Designing a minibinder against a Pseudomonas GIY-YIG nuclease family protein

The starting design is a 68-residue minibinder with three helices, the second and third of which lie against a GIY-YIG nuclease family protein from Pseudomonas. Every structure and every effect on binding described here is computed, not measured.

Target sequence: MIDQSLLSGIASHFNRLAKQIEKLTFESEMKASIPFSAIHKNCLEEHMKELQAWVKSSPTRTSYIYRISTEDSTSCKQFYDAFSHAKSTKHEERAYARIHKESNIFYVGSSSSLMSRFKQHLGMGHKDTYAMHINRWLPDIEGELQIQVWRFSADVPAEVIQAVEDGLWTESNPMFGRKGAR

Starting binder: SEKEFLEILEEAAKKVREAGPSEEEFQERFFDAVFKLPKLGLSPEEQRRLQDERFDKALAEYRAAQAQ

Predicted structure:
């Protein structure tokens, strides 16, 4: 039933959510970069060591929002074409994320198991997990993945985290993944 | 060598399974171990192929053990 009482309740909910977002702060931020050569050579551990230590420094059940991108836009078509081909042929039987328009922003997501999620995106996870699976299609060109991560308190409601992720997704226009992807 | 690499993968899978995790946790821990493995003279493509094959086997073994 859609009546004025229902509509008023919905509006009140969004007003509370907006106020929570306005006063929201993140606890910490981390940036990392991974050379494409490290992905091609399967030599990832040393390039992710600092990020892994930073993640371990936090209590369990922390929520992370992250964004994965490249340095510059000149190779966007090569990335788009390579991923599109891998997805359309289901290369190595992997579940590739949804594809959109060319962008130097690859992905926006959230996770409470950040390192595991990044390994999935890099292709170091199960084939049935929807992710980028980057090491399976990344062109043999020079460059780096840029990773930016925001850590939020465990007491931030999941709905607030989701709303912030959705906003970041919309602002970023990422090439891969669905809005609200984990 | 390939044999040495496979033995390390097999031992890692056994240790993770014996710890008694959920299926999701088993997968996460297996790939954490794989993430840290040395190259052992294998090409990246060979490493990925062997990791994928051993994971499929390890997952099947995990599921068989849980069905008991």
């Amino acid at each position: 039933m859609i009546d004025q009482s229902l509509l008023s309740g919905i509006a009140s909910h969004f007003n509370r959510l907006a106020k929570q977002i306005e006063k929201l702060t993140f606890e910490s931020e981390m940036k990392a970069s991974i050379p494409f050569s490290a992905i091609h050579k399967n030599c990832l551990e040393e390039h992710m060591k600092e990020l892994q230590a930073w993640v371990k420094s936090s209590p369990t059940r922390t929520s992370y929002i992250y964004r994965i991108s490249t340095e510059d836009s000149t190779s966007c078509k090569q990335f788009y074409d390579a991923f599109s081909h891998a997805k359309s042929t289901k290369h190595e039987e992997r579940a590739y994320a949804r594809i959109h328009k060319e962008s130097n922003i690859f992905y926006v997501g959230s996770s409470s198991s950040l390192m595991s999620r990044f390994k999935q995106h890099l292709g170091m996870g199960h084939k049935d997990t929807y992710a980028m699976h980057i090491n399976r299609w990344l062109p043999d060109i020079e460059g780096e993945l840029q990773i930016q991560v925001w850590r939020f308190s465990a007491d931030v409601p999941a709905e607030v985290i989701q709303a912030v992720e959705d906003g970041l997704w919309t602002e970023s226009n990422p090439m891969f993944g669905r809005k609200g992807a984990r | 060598s390939e044999k040495e690499f496979l033995e390390i993968l097999e031992e890692a899978a056994k240790k993770v399974r014996e710890a008694g995790p959920s299926e999701e946790e088993f997968q996460e821990r297996f790939f954490d171990a794989v993430f840290k493995l040395p190259k052992l003279g294998l090409s990246p493509e060979e490493q990925r192929r062997l990791q994928d094959e051993r994971f499929d086997k390890a997952l099947a073994e995990y599921r068989a053990a849980q069905a008991q």

On binder helix 2, F35 rests against target L44, E45, M48 and K119, while F31 covers the target's M124–H126 loop. Binder D32 forms a salt bridge with target K119, and E28 and K36 meet target S116 and E45, respectively. On helix 3, P44 leans on target H40 and K41, Q47 hydrogen-bonds to target N42, and F55 touches target H126. Binder D52 pairs with target R94 and R136, though it also lies near the target's acidic E92, and binder R48 sits against R136.

Which is predicted to bind more tightly, E28H+F31H+P44Y+F55H or the starting design? The starting design, which remains the parent sequence, the best so far. The variant has no reliable pose, so its contacts are unknown. Replacing both phenylalanines along the target's M124–H126 loop with more polar histidine may cost hydrophobic packing.

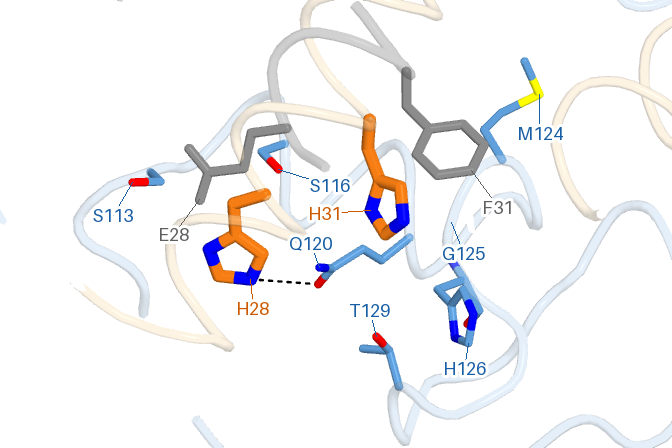
F31H and E28H near target S116, M124 and H126, with old side chains in gray, new ones in orange and target residues in blue. Each close-up shows one of several predicted models, with close polar atoms joined by dashes; the text counts only contacts that most of the models share.

What is the expected binding outcome of F31L+K36T+Q51F+D52E? Likely impaired relative to the parent sequence. No dependable placement emerges. D52E keeps its charge but adds length, which could misalign the salt bridges to target R94 and R136, although the other changes may matter as much.

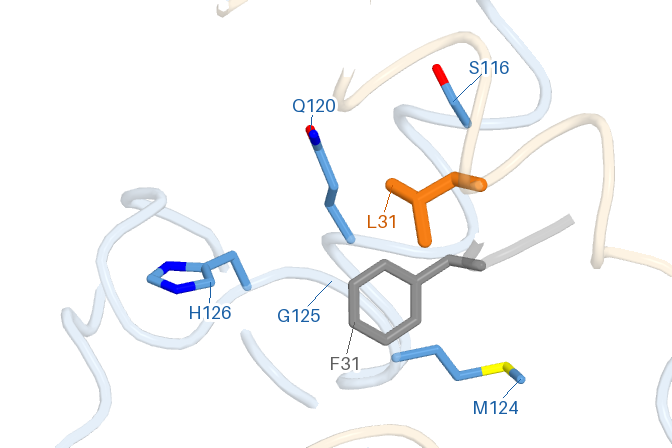
F31L beside target M124, G125 and H126.

Would swapping in D32E+K39W+P44Y+D56Y be an upgrade for binding? No, it is a large predicted downgrade. The fit is uncertain, but lengthening the acid paired with target K119 while adding three bulky rings at the margins may be more than the site accommodates.

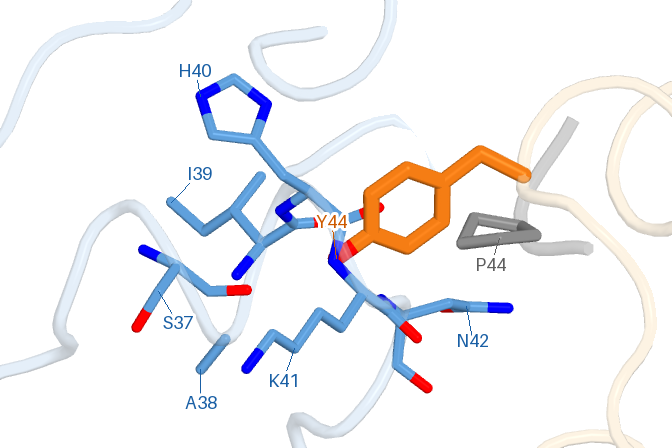
P44Y near target H40, K41 and N42, overlaid on the earlier design's pose.

Does V34Y+P44E+R48Q+F55T undermine what the parent sequence does well? Yes, predicted binding suffers. Threonine probably cannot replace the ring against target H126, though with no trustworthy pose this remains an inference.

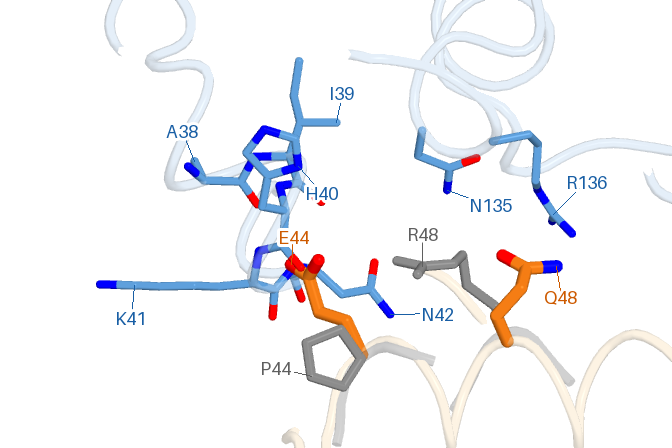
P44E and R48Q near target H40, K41 and R136, overlaid on the earlier design's pose.

Would F31Y+D52Q be a stronger or a weaker candidate? Much weaker, by prediction. The binder finds no clear position. Glutamine removes the charge that pairs with target R94 and R136, and tyrosine brings a hydroxyl toward the target's M124 loop; either could be costly.

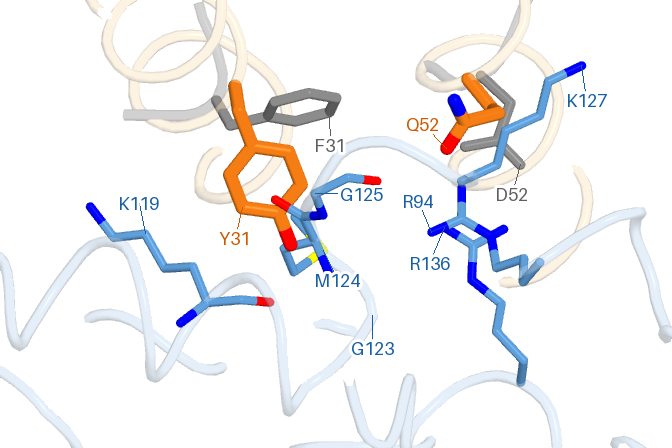
F31Y and D52Q near target M124, R94 and R136, overlaid on the earlier design's pose.

Which is predicted to bind more tightly, R48F or the parent sequence? R48F, by a wide margin, and it becomes the parent sequence. The old arginine holds a positive charge beside positive target R136. Phenylalanine keeps that contact and also reaches target N42 and N135, while binder P44 gains contact with N42. The benefit probably comes from trading repulsion for a flat ring, a good partner for arginine and amide side chains.

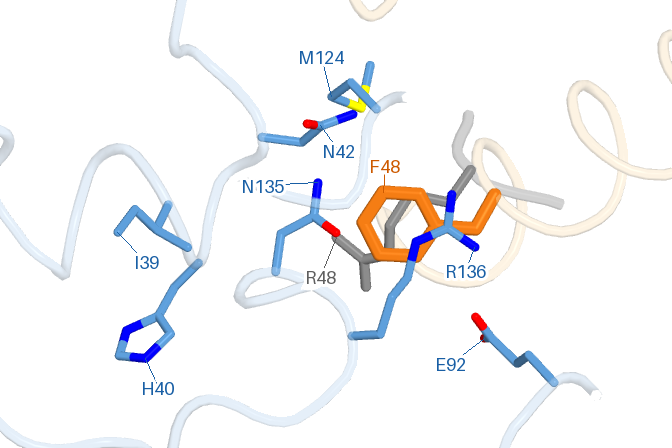
R48F beside target N42, N135 and R136.

What binding outcome is expected of E28Q+F55Y? Likely severely impaired. The variant neutralizes the acid beside target S116 and adds a hydroxyl to the ring on target H126. Without a credible pose, contacts cannot say which matters.

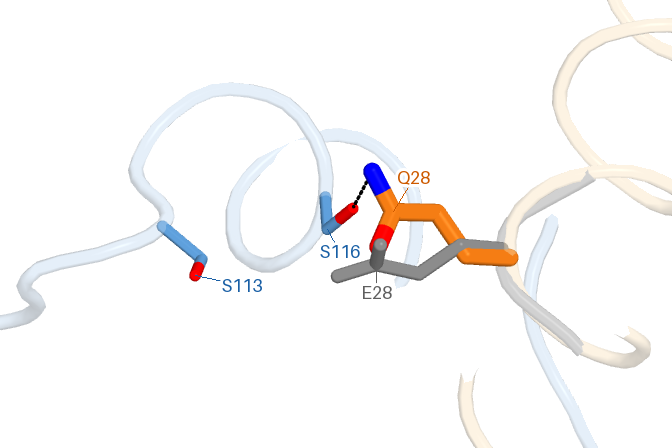
E28Q near target S113 and S116.

Suppose F48D+D52S is swapped in: is that an upgrade? No, it is a steep computed downgrade. Its placement is unresolved, but it removes both the ring and the original acid contacting target R136. An aspartate one helical turn from D52 apparently cannot make up for them.

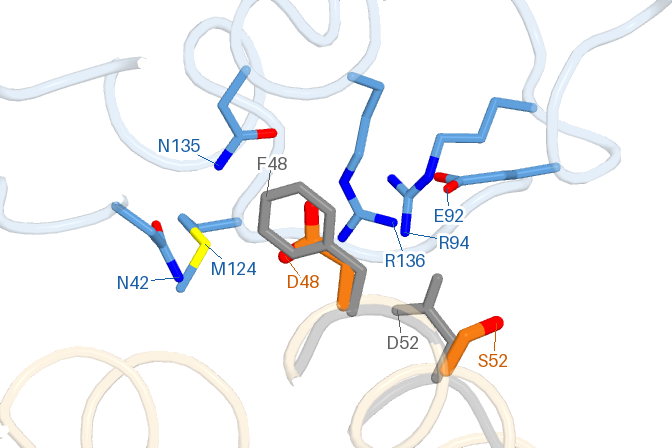
F48D and D52S near target E92, R94 and R136, overlaid on the earlier design's pose.

Does F31V+F55Y undermine the parent sequence? No, it builds on its predicted binding, and both changes carry forward. Valine keeps target M124 and gains K119, giving up G125 and H126. Binder Y55 now covers both of those, and D56 gains a hydrogen bond to target H126, although F35 loses target M124 and P44 loses target N42. The two changes may share the loop more effectively. Since F55Y is tolerated here, E28Q looks more suspect in the earlier pairing.

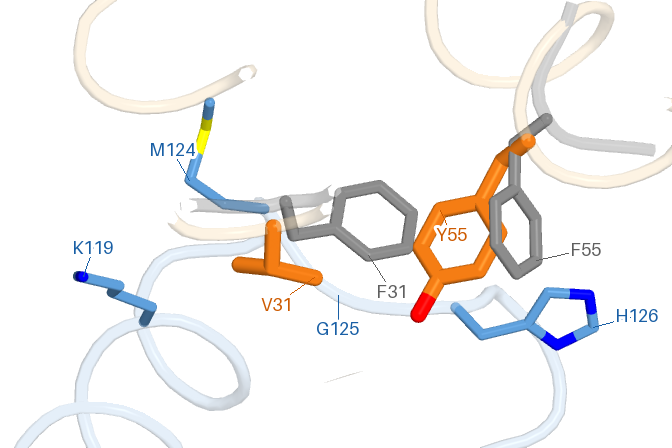
F31V and F55Y beside target K119, M124, G125 and H126.

Is Q27L+E28Q a stronger or a weaker candidate? Far weaker, the prediction suggests. Leucine settles on target H126, which Q27 only grazes, and binder Q28 keeps its contact with target S116 while adding a backbone hydrogen bond. Binder K36 loses target E45, but these contacts hardly explain so large a drop. E28Q appears in two heavy losses, hinting that its negative charge matters.

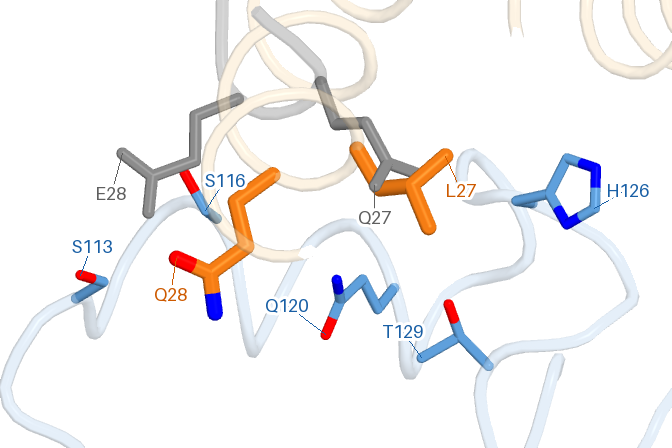
E28Q and Q27L near target S116 and H126.

Which should bind more tightly, A65Q or the parent sequence? Neither; they are predicted to be about equal, and alanine stays. This helix 3 position makes no lasting target contact with either side chain.

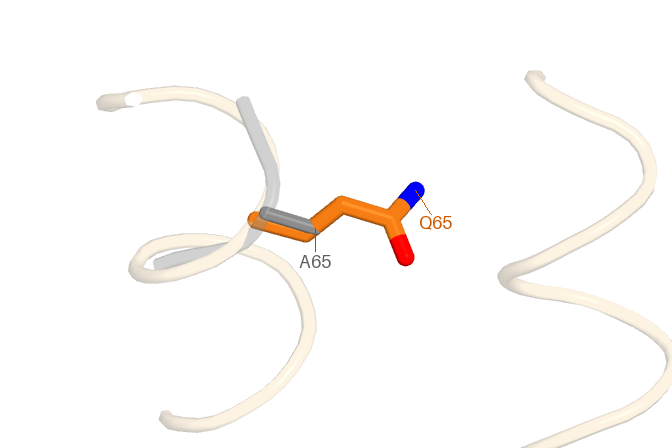
A65Q, with no target residue close enough to be drawn.

What is expected of V31M+Q47S+F48D+D52E? Binding is likely much impaired. No firm pose is available, but the changes shorten the hydrogen-bond partner of target N42, remove the ring on target R136 and again lengthen D52. Helix 3 plausibly loses much of its grip.

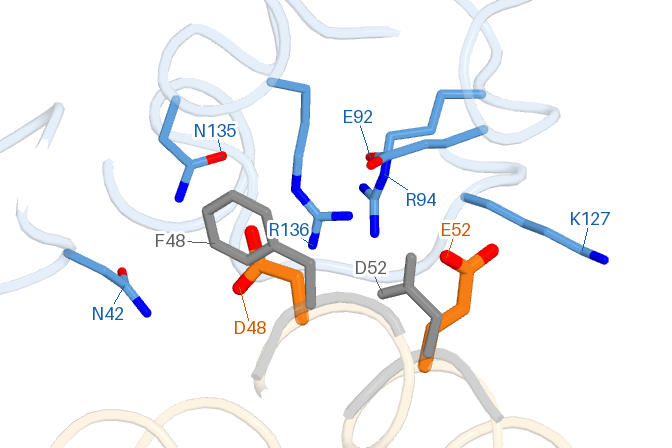
F48D and D52E near target N42, R94 and R136, overlaid on the earlier design's pose.

Would L6R+A19Q+V31W+Q51I be an upgrade? Yes, a predicted upgrade, and all four changes join the parent sequence. Tryptophan lies on target M124 and G125, leaving K119. Binder F35 regains target M124, Q27 meets target H126, and Q47 adds a hydrogen bond to the backbone of target K41. In exchange, binder K39 and D56 lose hydrogen bonds to the target's N42 backbone and H126, respectively, and Y55 leaves G125. Binder positions 6 and 19 have no steady contacts and I51 only brushes M124, so the broad tryptophan ring is the likeliest contributor, though no variant isolates it.

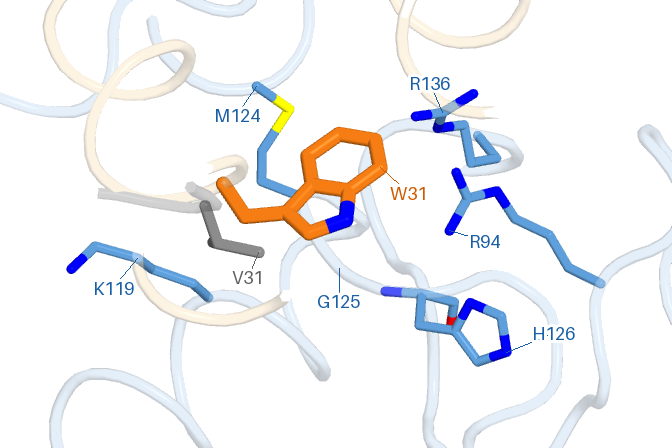
V31W beside target K119, M124 and G125.

Does Q27F+D32T+D52S+D56L undermine the parent sequence? Yes, predicted binding falls sharply. The variant cannot be placed with confidence. It removes the aspartates that pair with target K119, R94, R136 and K127, so lost charge complementarity is a likely cause.

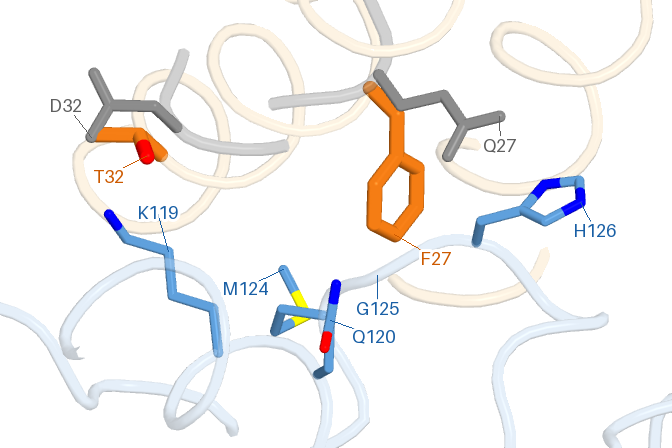
Q27F and D32T near target K119 and H126, overlaid on the earlier design's pose.

Would F35Y+K39E+F48Y+I51V be a stronger or a weaker candidate? Much weaker, as modelled. Its pose is uncertain. Added hydroxyls may fit poorly where binder F35 meets a largely hydrophobic patch and F48 meets target R136. K39E also reverses the charge of a loop residue touching target N42 and C43.

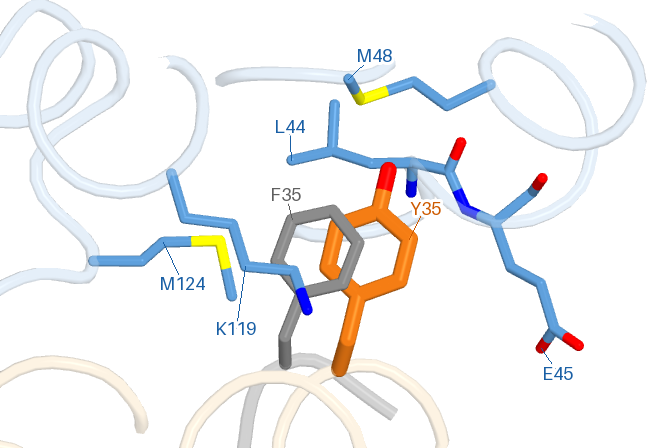
F35Y among target L44, E45, M48, K119 and M124.

The best design carries L6R+A19Q+F31W+R48F+Q51I+F55Y. It has a confidently modelled interface and is predicted to bind far better than the start.

Final binder: SEKEFREILEEAAKKVREQGPSEEEFQERFWDAVFKLPKLGLSPEEQFRLIDERYDKALAEYRAAQAQ

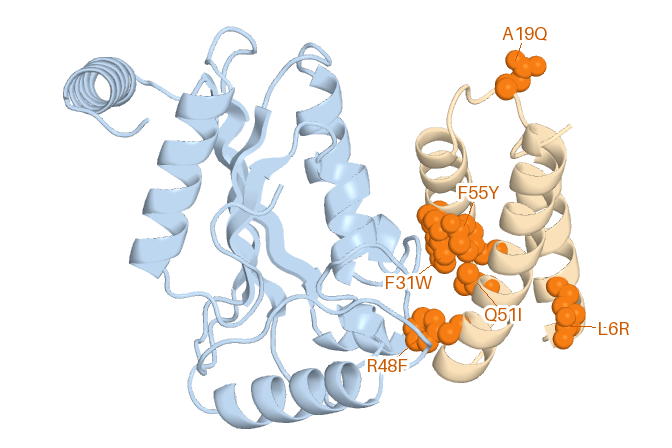
The final complex, with the target in pale blue, the binder in pale orange and side chains that differ from the start as orange spheres.

The predictions favor aromatic packing flanked by acids. The clearest preference is phenylalanine over arginine at binder position 48, against target N42, N135 and R136. Binder F35 covers the patch around target L44 and M48, while W31 and Y55 share the target's M124–H126 loop. Position 31 allows some variety, as both valine and tryptophan appear in improved variants.

Around these rings, the favored design keeps D32, D52 and D56 facing the target's lysines and arginines, E28 beside target S116, and Q47 hydrogen-bonded to target K41 and N42. The predictions argue against neutralizing these acids, lengthening D32 or D52, putting aspartate at 48, or turning F35 and F48 into tyrosines, though each warning rests on variants with several changes.